Engineer: The target is a translation elongation factor EFTu-like domain-containing protein from Cellulomonas.

Target sequence: MGLFSRRTVDLQPQQPFTFVVEDLFTITAVGHVLTGRVTSGVMTRGQSAELRLPGGARPVTIRRIESRRRKQEQVLAGAEAGVVLDGFGSDDVPTKPGGDHRVIDSAALRGVELIGH

Starting binder sequence: MKKKEEKISVETDDGIVEFIAEKREDGSVSLSMDLKNISSGEALARLAKKYEKNPSRFYQARELAIEEVKKAQ

Backbone model:
Amino acid sequence: MGLFSRRTVDLQPQQPFTFVVEDLFTITAVGHVLTGRVTSGVMTRGQSAELRLPGGARPVTIRRIESRRRKQEQVLAGAEAGVVLDGFGSDDVPTKPGGDHRVIDSAALRGVELIGH
Amino acid sequence: MKKKEEKISVETDDGIVEFIAEKREDGSVSLSMDLKNISSGEALARLAKKYEKNPSRFYQARELAIEEVKKAQ
């Protein structure tokens, strides 16, 4: 073997990872994008994970990964990424007063860990 | 004939950036941007810095607006 006839992506096996949240953006039709960095392991789209929110850890599934402006199947330790999670919805977005509106309180999520097993 | 306009918003803790893509008569796409829910000059400055520091989320939203209006029809 050793012959590549087409460009393919050599994916790592699913494995444990830690992703640390830095910010939250809510984007129309995309959803709630948690941005941050993979600090260990390999984060894979579709992987089950635990989101360790201040109010308690909860199971989530990685629905989408974006890195370097592109949809990715995997992101390795050291890389920045944005993730959309099944299991994290509008009711989970922390908010604070901002004049006559409520606004996202992304500081409440900074440092939250997403841990995949 | 349906008018084709797509709006994609990026909501942050410093305000909302809305990208509006519209297909013109010649099939080309025009793009505009609206800023909403900016509570102060300080919030606007933080939003601008957030854009400069992490442009990918705003680029994602901008490109999505363009892609969606092009897919119409």

Analyst: All structures and outcomes here are computed, not measured, and come from assessing the interface of predicted complexes.

Engineer: What happens in the first round, with K50E in the binder's first helix?

Analyst: It is predicted to impair binding severely. Binder Lys50 forms a salt bridge with target Asp23 and lies against target Phe25, whereas the glutamate variant cannot be placed on the target with confidence. Reversing the charge probably turns attraction to Asp23 into repulsion. The starting design remains the parent sequence.

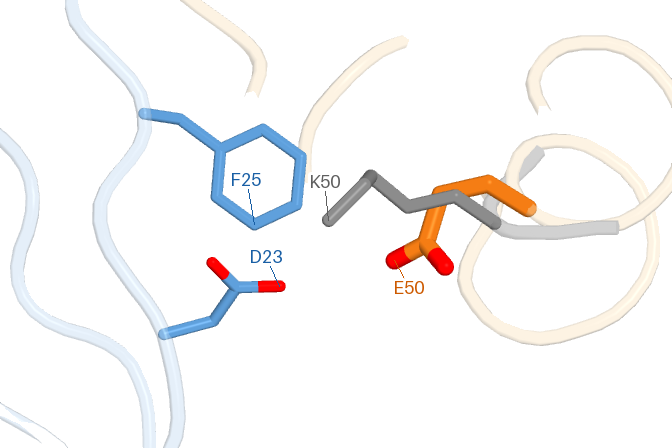
K50E, laid onto the earlier design's pose beside target Asp23 and Phe25, with the old side chain gray, the new one orange and target residues blue. Here and below, any dashes link polar atoms that lie close in one sampled model; the text follows the consensus of the predictions, so the two can differ.

Engineer: How about S56D, in the second helix?

Analyst: That comes out ahead in the prediction. Binder Ser56 only grazes target Arg69, while aspartate makes fuller contact with it. A negative side chain plausibly suits this target loop, where Arg68 and Arg69 sit side by side. S56D joins the parent sequence.

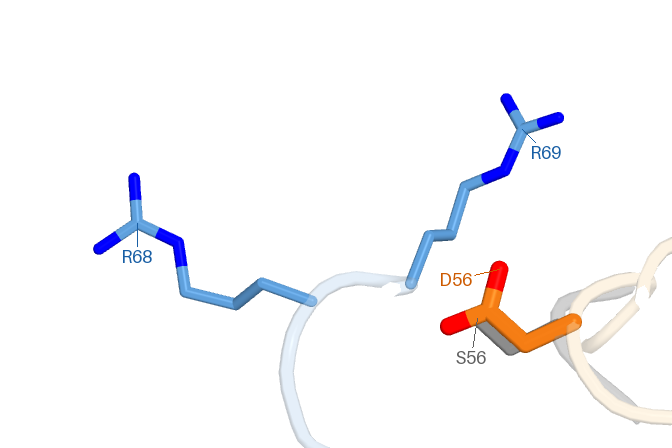
S56D with target Arg68 and Arg69.

Engineer: What does E11I do in the first strand?

Analyst: It is computed to be strongly unfavorable. Binder Glu11 makes a backbone-to-backbone hydrogen bond with target Thr26 and rests against both Thr26 and Ile104. With isoleucine, no reliable bound arrangement emerges. A bulky side chain branched close to the backbone may fit poorly where the strands meet, though that is an inference. Glu11 stays.

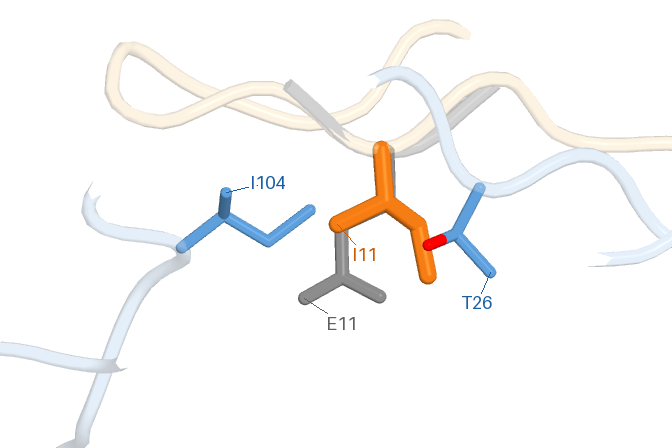
E11I, laid onto the earlier design's pose, with target Thr26 and Ile104.

Engineer: And A61I, in the second helix?

Analyst: The variant is predicted to bind far worse. Binder Ala61 just brushes target Ile27, which might look like room for a larger hydrophobic group, but isoleucine leaves the binder's placement uncertain. The space may be too tight for it, and the change is dropped.

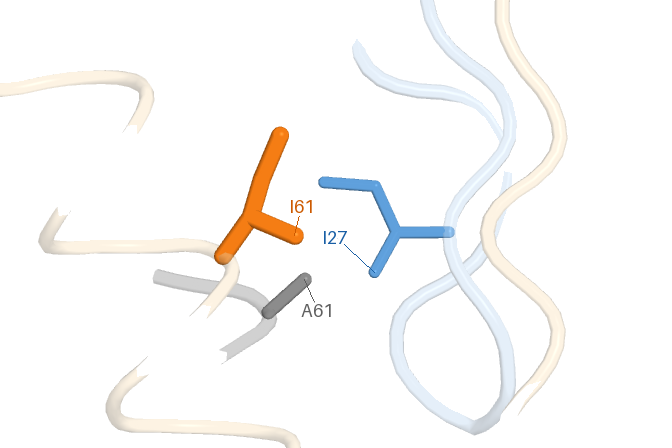
A61I, laid onto the earlier design's pose, with target Ile27.

Engineer: What about A61T at the same position?

Analyst: This also comes out far behind in the prediction. Alanine's light contact with target Ile27 again gives way to a complex that cannot be modelled confidently. Threonine is smaller and more polar than isoleucine, but both are larger than alanine and branch at the beta carbon. That suggests crowding, a less stable helix, or both. The parent sequence keeps Ala61.

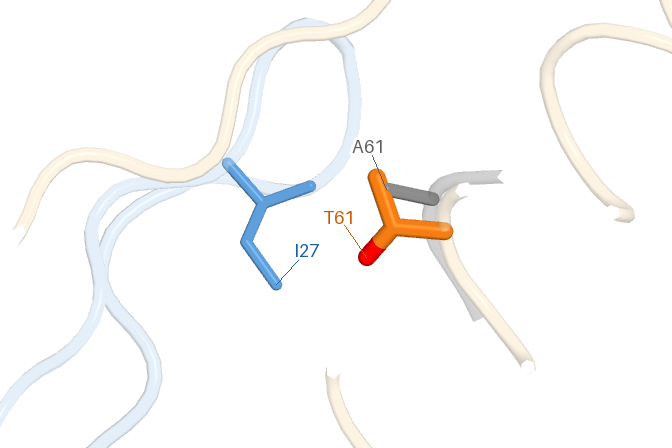
A61T with target Ile27.

Engineer: Farther along that helix, how does E68R fare?

Analyst: It is predicted to be advantageous. Binder Glu68 has no consistent contact with the target, and arginine only just reaches target Ala29. So faint a contact hardly explains the result, although the shift in the binder's charge could contribute. E68R is carried forward alongside S56D.

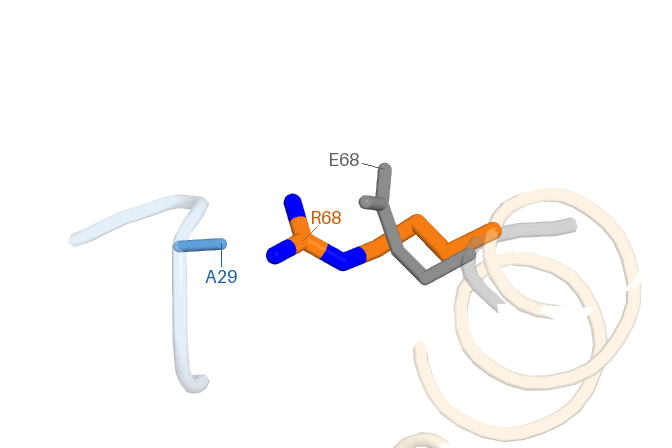
E68R with target Ala29.

Engineer: What comes of Y59D, also in the second helix?

Analyst: The design is predicted to bind worse. Binder Tyr59 lies against target Arg69, and aspartate keeps that contact while adding a salt bridge. Elsewhere, binder Asp13 loses its hydrogen bond to the backbone of target Ser106 and is no longer near the like-charged target Asp105. The lost hydrogen bond may count for more than the new charge pair, so a change has to be judged across the whole interface. Tyr59 stays.

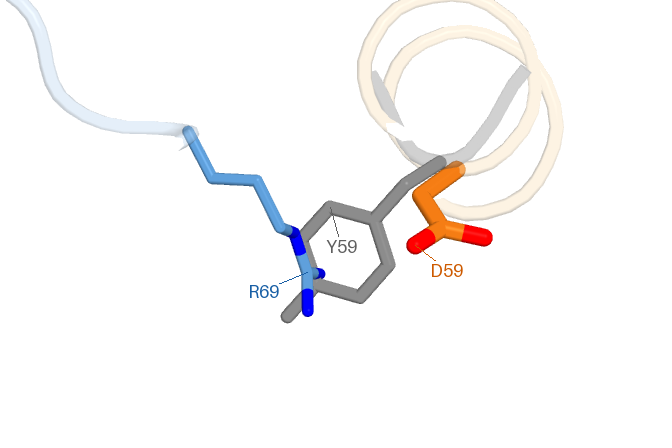
Y59D with target Arg69.

Engineer: And N37T, in a binder loop?

Analyst: That change is predicted to be highly damaging. Binder Asn37 touches target His101 in the starting complex, while threonine finds no lasting partner. Binder Asp13 also loses its close fit against target Ser106, its hydrogen bond to that residue's backbone and its proximity to target Asp105. Asn37 may help keep this part of the interface seated, and it is retained.

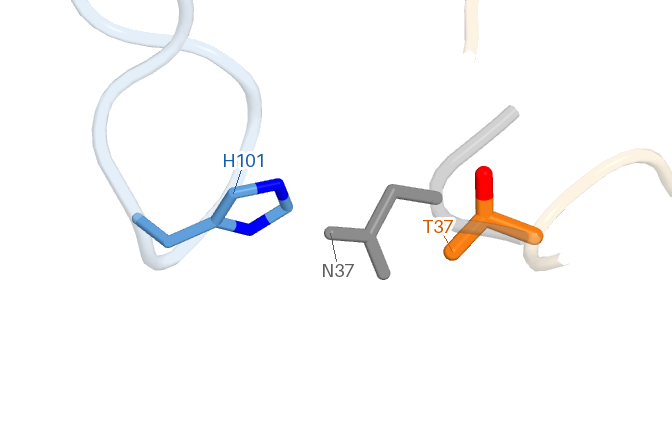
N37T with target His101.

Engineer: What does the round with R57V in the second helix show?

Analyst: It is predicted to improve binding. Binder Arg57 stretches across target Phe25, Ile27, Val33 and Thr35 and forms a salt bridge with Glu80. Valine keeps only the contacts with Phe25 and Ile27. Meanwhile, binder Asn54 gains contact with target Phe25 and a hydrogen bond to Thr35, and binder Asp13 settles against target Asp105.

Polar links are lost elsewhere too: the salt bridge from binder Asp56 to target Arg69, and the hydrogen bond from binder Gln60 to target Glu66. A compact hydrophobic side chain may suit the Phe25 and Ile27 patch and let its neighbors approach, enough to outweigh those losses. The parent sequence now carries S56D/R57V/E68R.

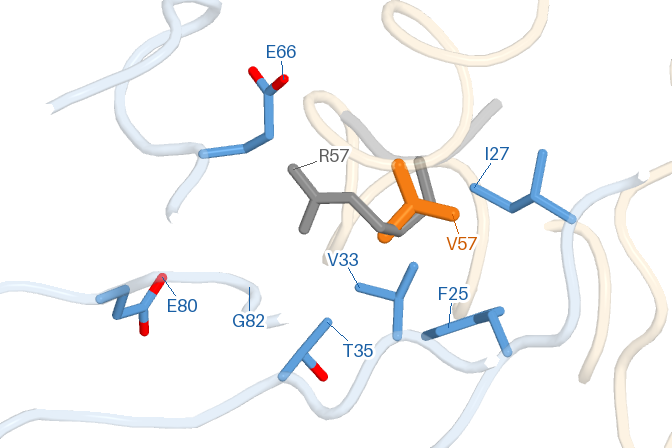
R57V with target Phe25, Ile27, Val33, Thr35, Glu66, Glu80 and Gly82.

Engineer: How does N54Y do, in the loop between the helices?

Analyst: It comes out about level in the prediction. Binder Asn54 contacts target Phe25 and hydrogen bonds to Thr35. Tyrosine touches both, reaches target Asp23 and hydrogen bonds to Glu22 instead. Contacts also appear between binder Asp56 and target Arg69, and between binder Gln60 and target Ile27. The broader contact brings no clear computed benefit, so Asn54 remains.

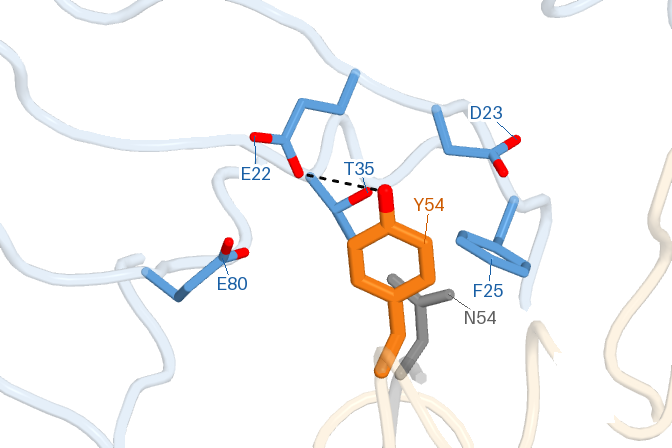
N54Y with target Glu22, Asp23, Phe25, Thr35 and Glu80.

Engineer: What happens when Y59D is made on the present parent sequence?

Analyst: This time it is predicted to be tolerated, with little difference either way. The tyrosine's contact with target Arg69 is replaced by a salt bridge. Binder Pro55 now meets Arg69, binder Asp56 trades contact with target Arg68 for Glu66, and binder Asn54 loses its hydrogen bond to target Thr35.

Only R57V separates this round from the earlier Y59D, which suggests that the effect of a change depends on its neighbors. The parent sequence is unchanged.

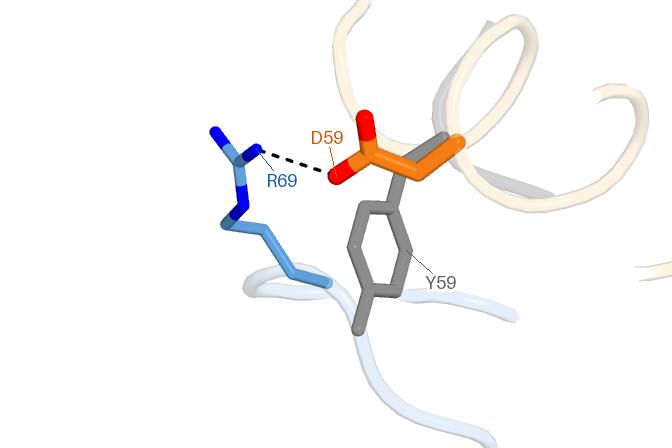
Y59D on the Val57 background, with target Arg69.

Engineer: And Y59F?

Analyst: Predicted binding is about the same. Phenylalanine rests against target Arg69 just as binder Tyr59 does, so the hydroxyl appears dispensable. With no clear gain, tyrosine is kept.

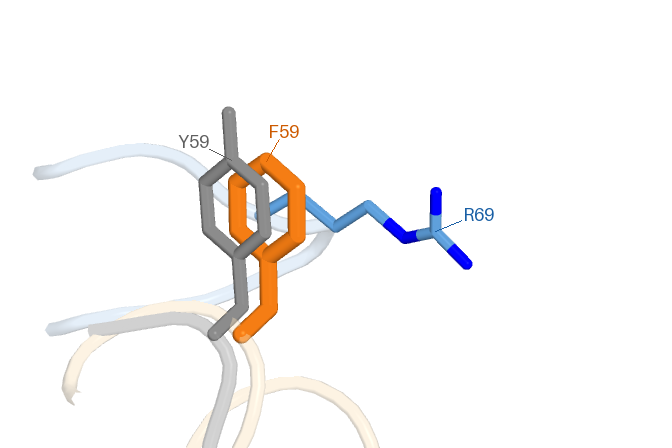
Y59F with target Arg69.

Engineer: Back in the first strand, what does E11A do?

Analyst: It is computed to be roughly neutral. Alanine preserves the backbone hydrogen bond with target Thr26 but gives up the contact that binder Glu11 makes with target Ile104. Elsewhere, binder Gln60 gains contact with target Arg64.

Since the glutamate side chain can be trimmed away, the predicted damage from E11I more likely reflects isoleucine's shape than the missing charge. Glu11 stays in the parent sequence.

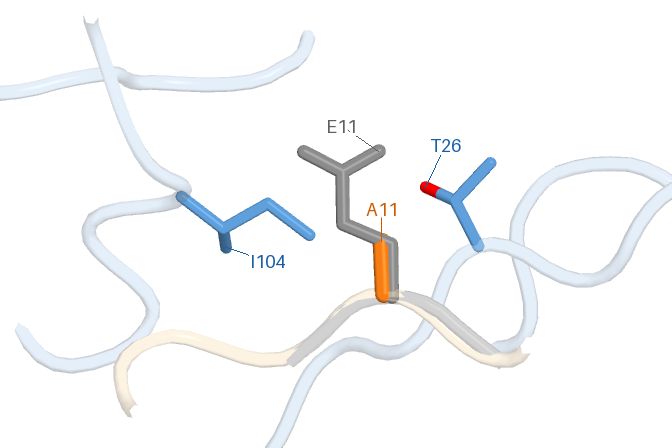
E11A with target Thr26 and Ile104.

Engineer: What about L64A, in the second helix?

Analyst: That one comes out behind in the prediction. Binder Leu64 lightly skims target Thr28, Ala29 and Val30, and alanine makes no steady contact at all. Even loose hydrophobic cover over this stretch may be useful, or leucine may support the binder's own fold. Leu64 is retained.

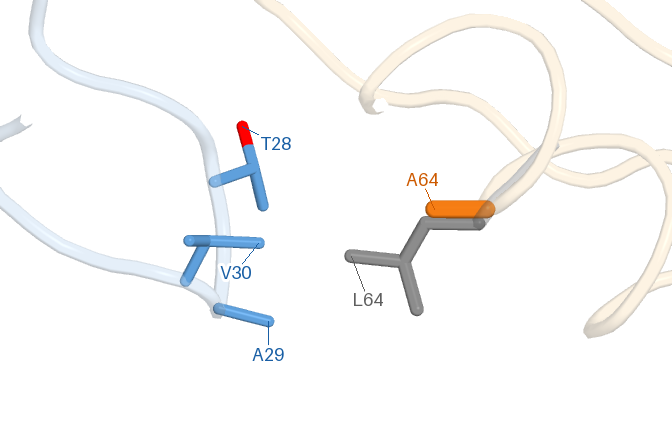
L64A with target Thr28, Ala29 and Val30.

Engineer: How does K53Q fare in the first helix?

Analyst: The change is predicted to be tolerated, without any advantage. Binder Lys53 forms a salt bridge with target Glu22, while glutamine has no persistent target contact. That bridge therefore seems optional, although the parent sequence keeps Lys53. This change only removes a charge, so it is a gentler test than the reversal in K50E.

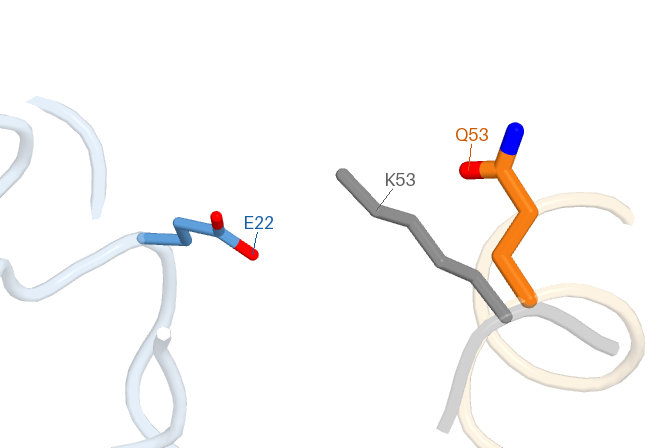
K53Q with target Glu22.

Engineer: And S9Y, in the first strand?

Analyst: It leaves predicted binding essentially unchanged. Binder Ser9 hydrogen bonds to target Thr28 through its backbone, and tyrosine does the same. Because those bonds do not involve the binder's side chain, the position can apparently accept a much larger one. Ser9 stays.

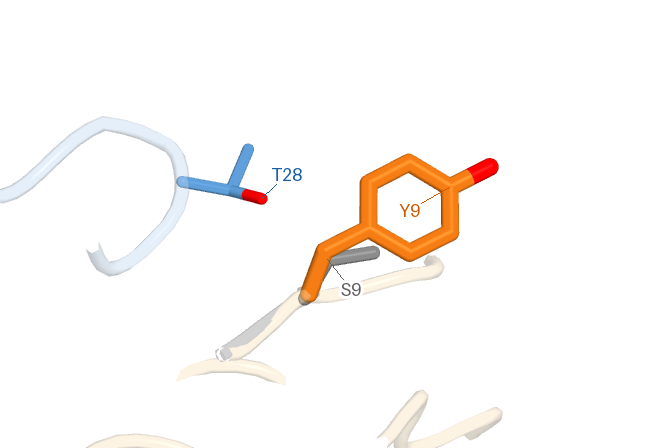
S9Y with target Thr28.

Engineer: Which design is best overall?

Analyst: It is the one carrying S56D/R57V/E68R, which is predicted to bind far better than the starting design and has a confidently modelled interface.

Final binder sequence: MKKKEEKISVETDDGIVEFIAEKREDGSVSLSMDLKNISSGEALARLAKKYEKNPDVFYQARELAIERVKKAQ

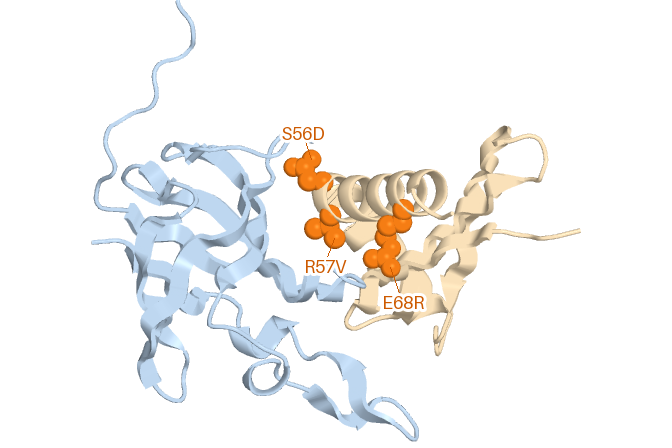
The whole final complex, with the target pale blue, the binder pale orange and the side chains of S56D/R57V/E68R as orange spheres.

Engineer: What does this target want from a binder?

Analyst: The predictions favor a strand paired with the target's backbone, next to hydrophobic cover for target Phe25 and Ile27. Binder positions 9 and 11 supply the backbone hydrogen bonds to target Thr28 and Thr26, and they accept tyrosine and alanine respectively. Binder Val10, Thr12, Val57 and Phe58 gather around Phe25, with both valines also reaching Ile27. At position 57, compact valine is preferred to arginine.

Around that center, the predictions favor lysine at binder position 50, facing target Asp23, and aspartate at 56, which in the final complex hydrogen bonds to the backbone of target Arg68 and Arg69. They also favor a binder with small Ala61, larger hydrophobic Leu64, and both Asn37 and Arg68, though the contacts say little about why that arginine helps. The hydrogen bond from binder Asp13 to the backbone of target Ser106 looks worth preserving, on indirect evidence. Binder positions 53, 54 and 59 allow more freedom, with aspartate at 59 tolerated only alongside Val57.

The changes to avoid in the binder are a negative charge at 50, beta-branched residues at 61, isoleucine at 11, threonine at 37 and trimming Leu64 to alanine. Salt bridges alone are a poor guide here, since predicted binding can worsen when one is added and improve when others are lost.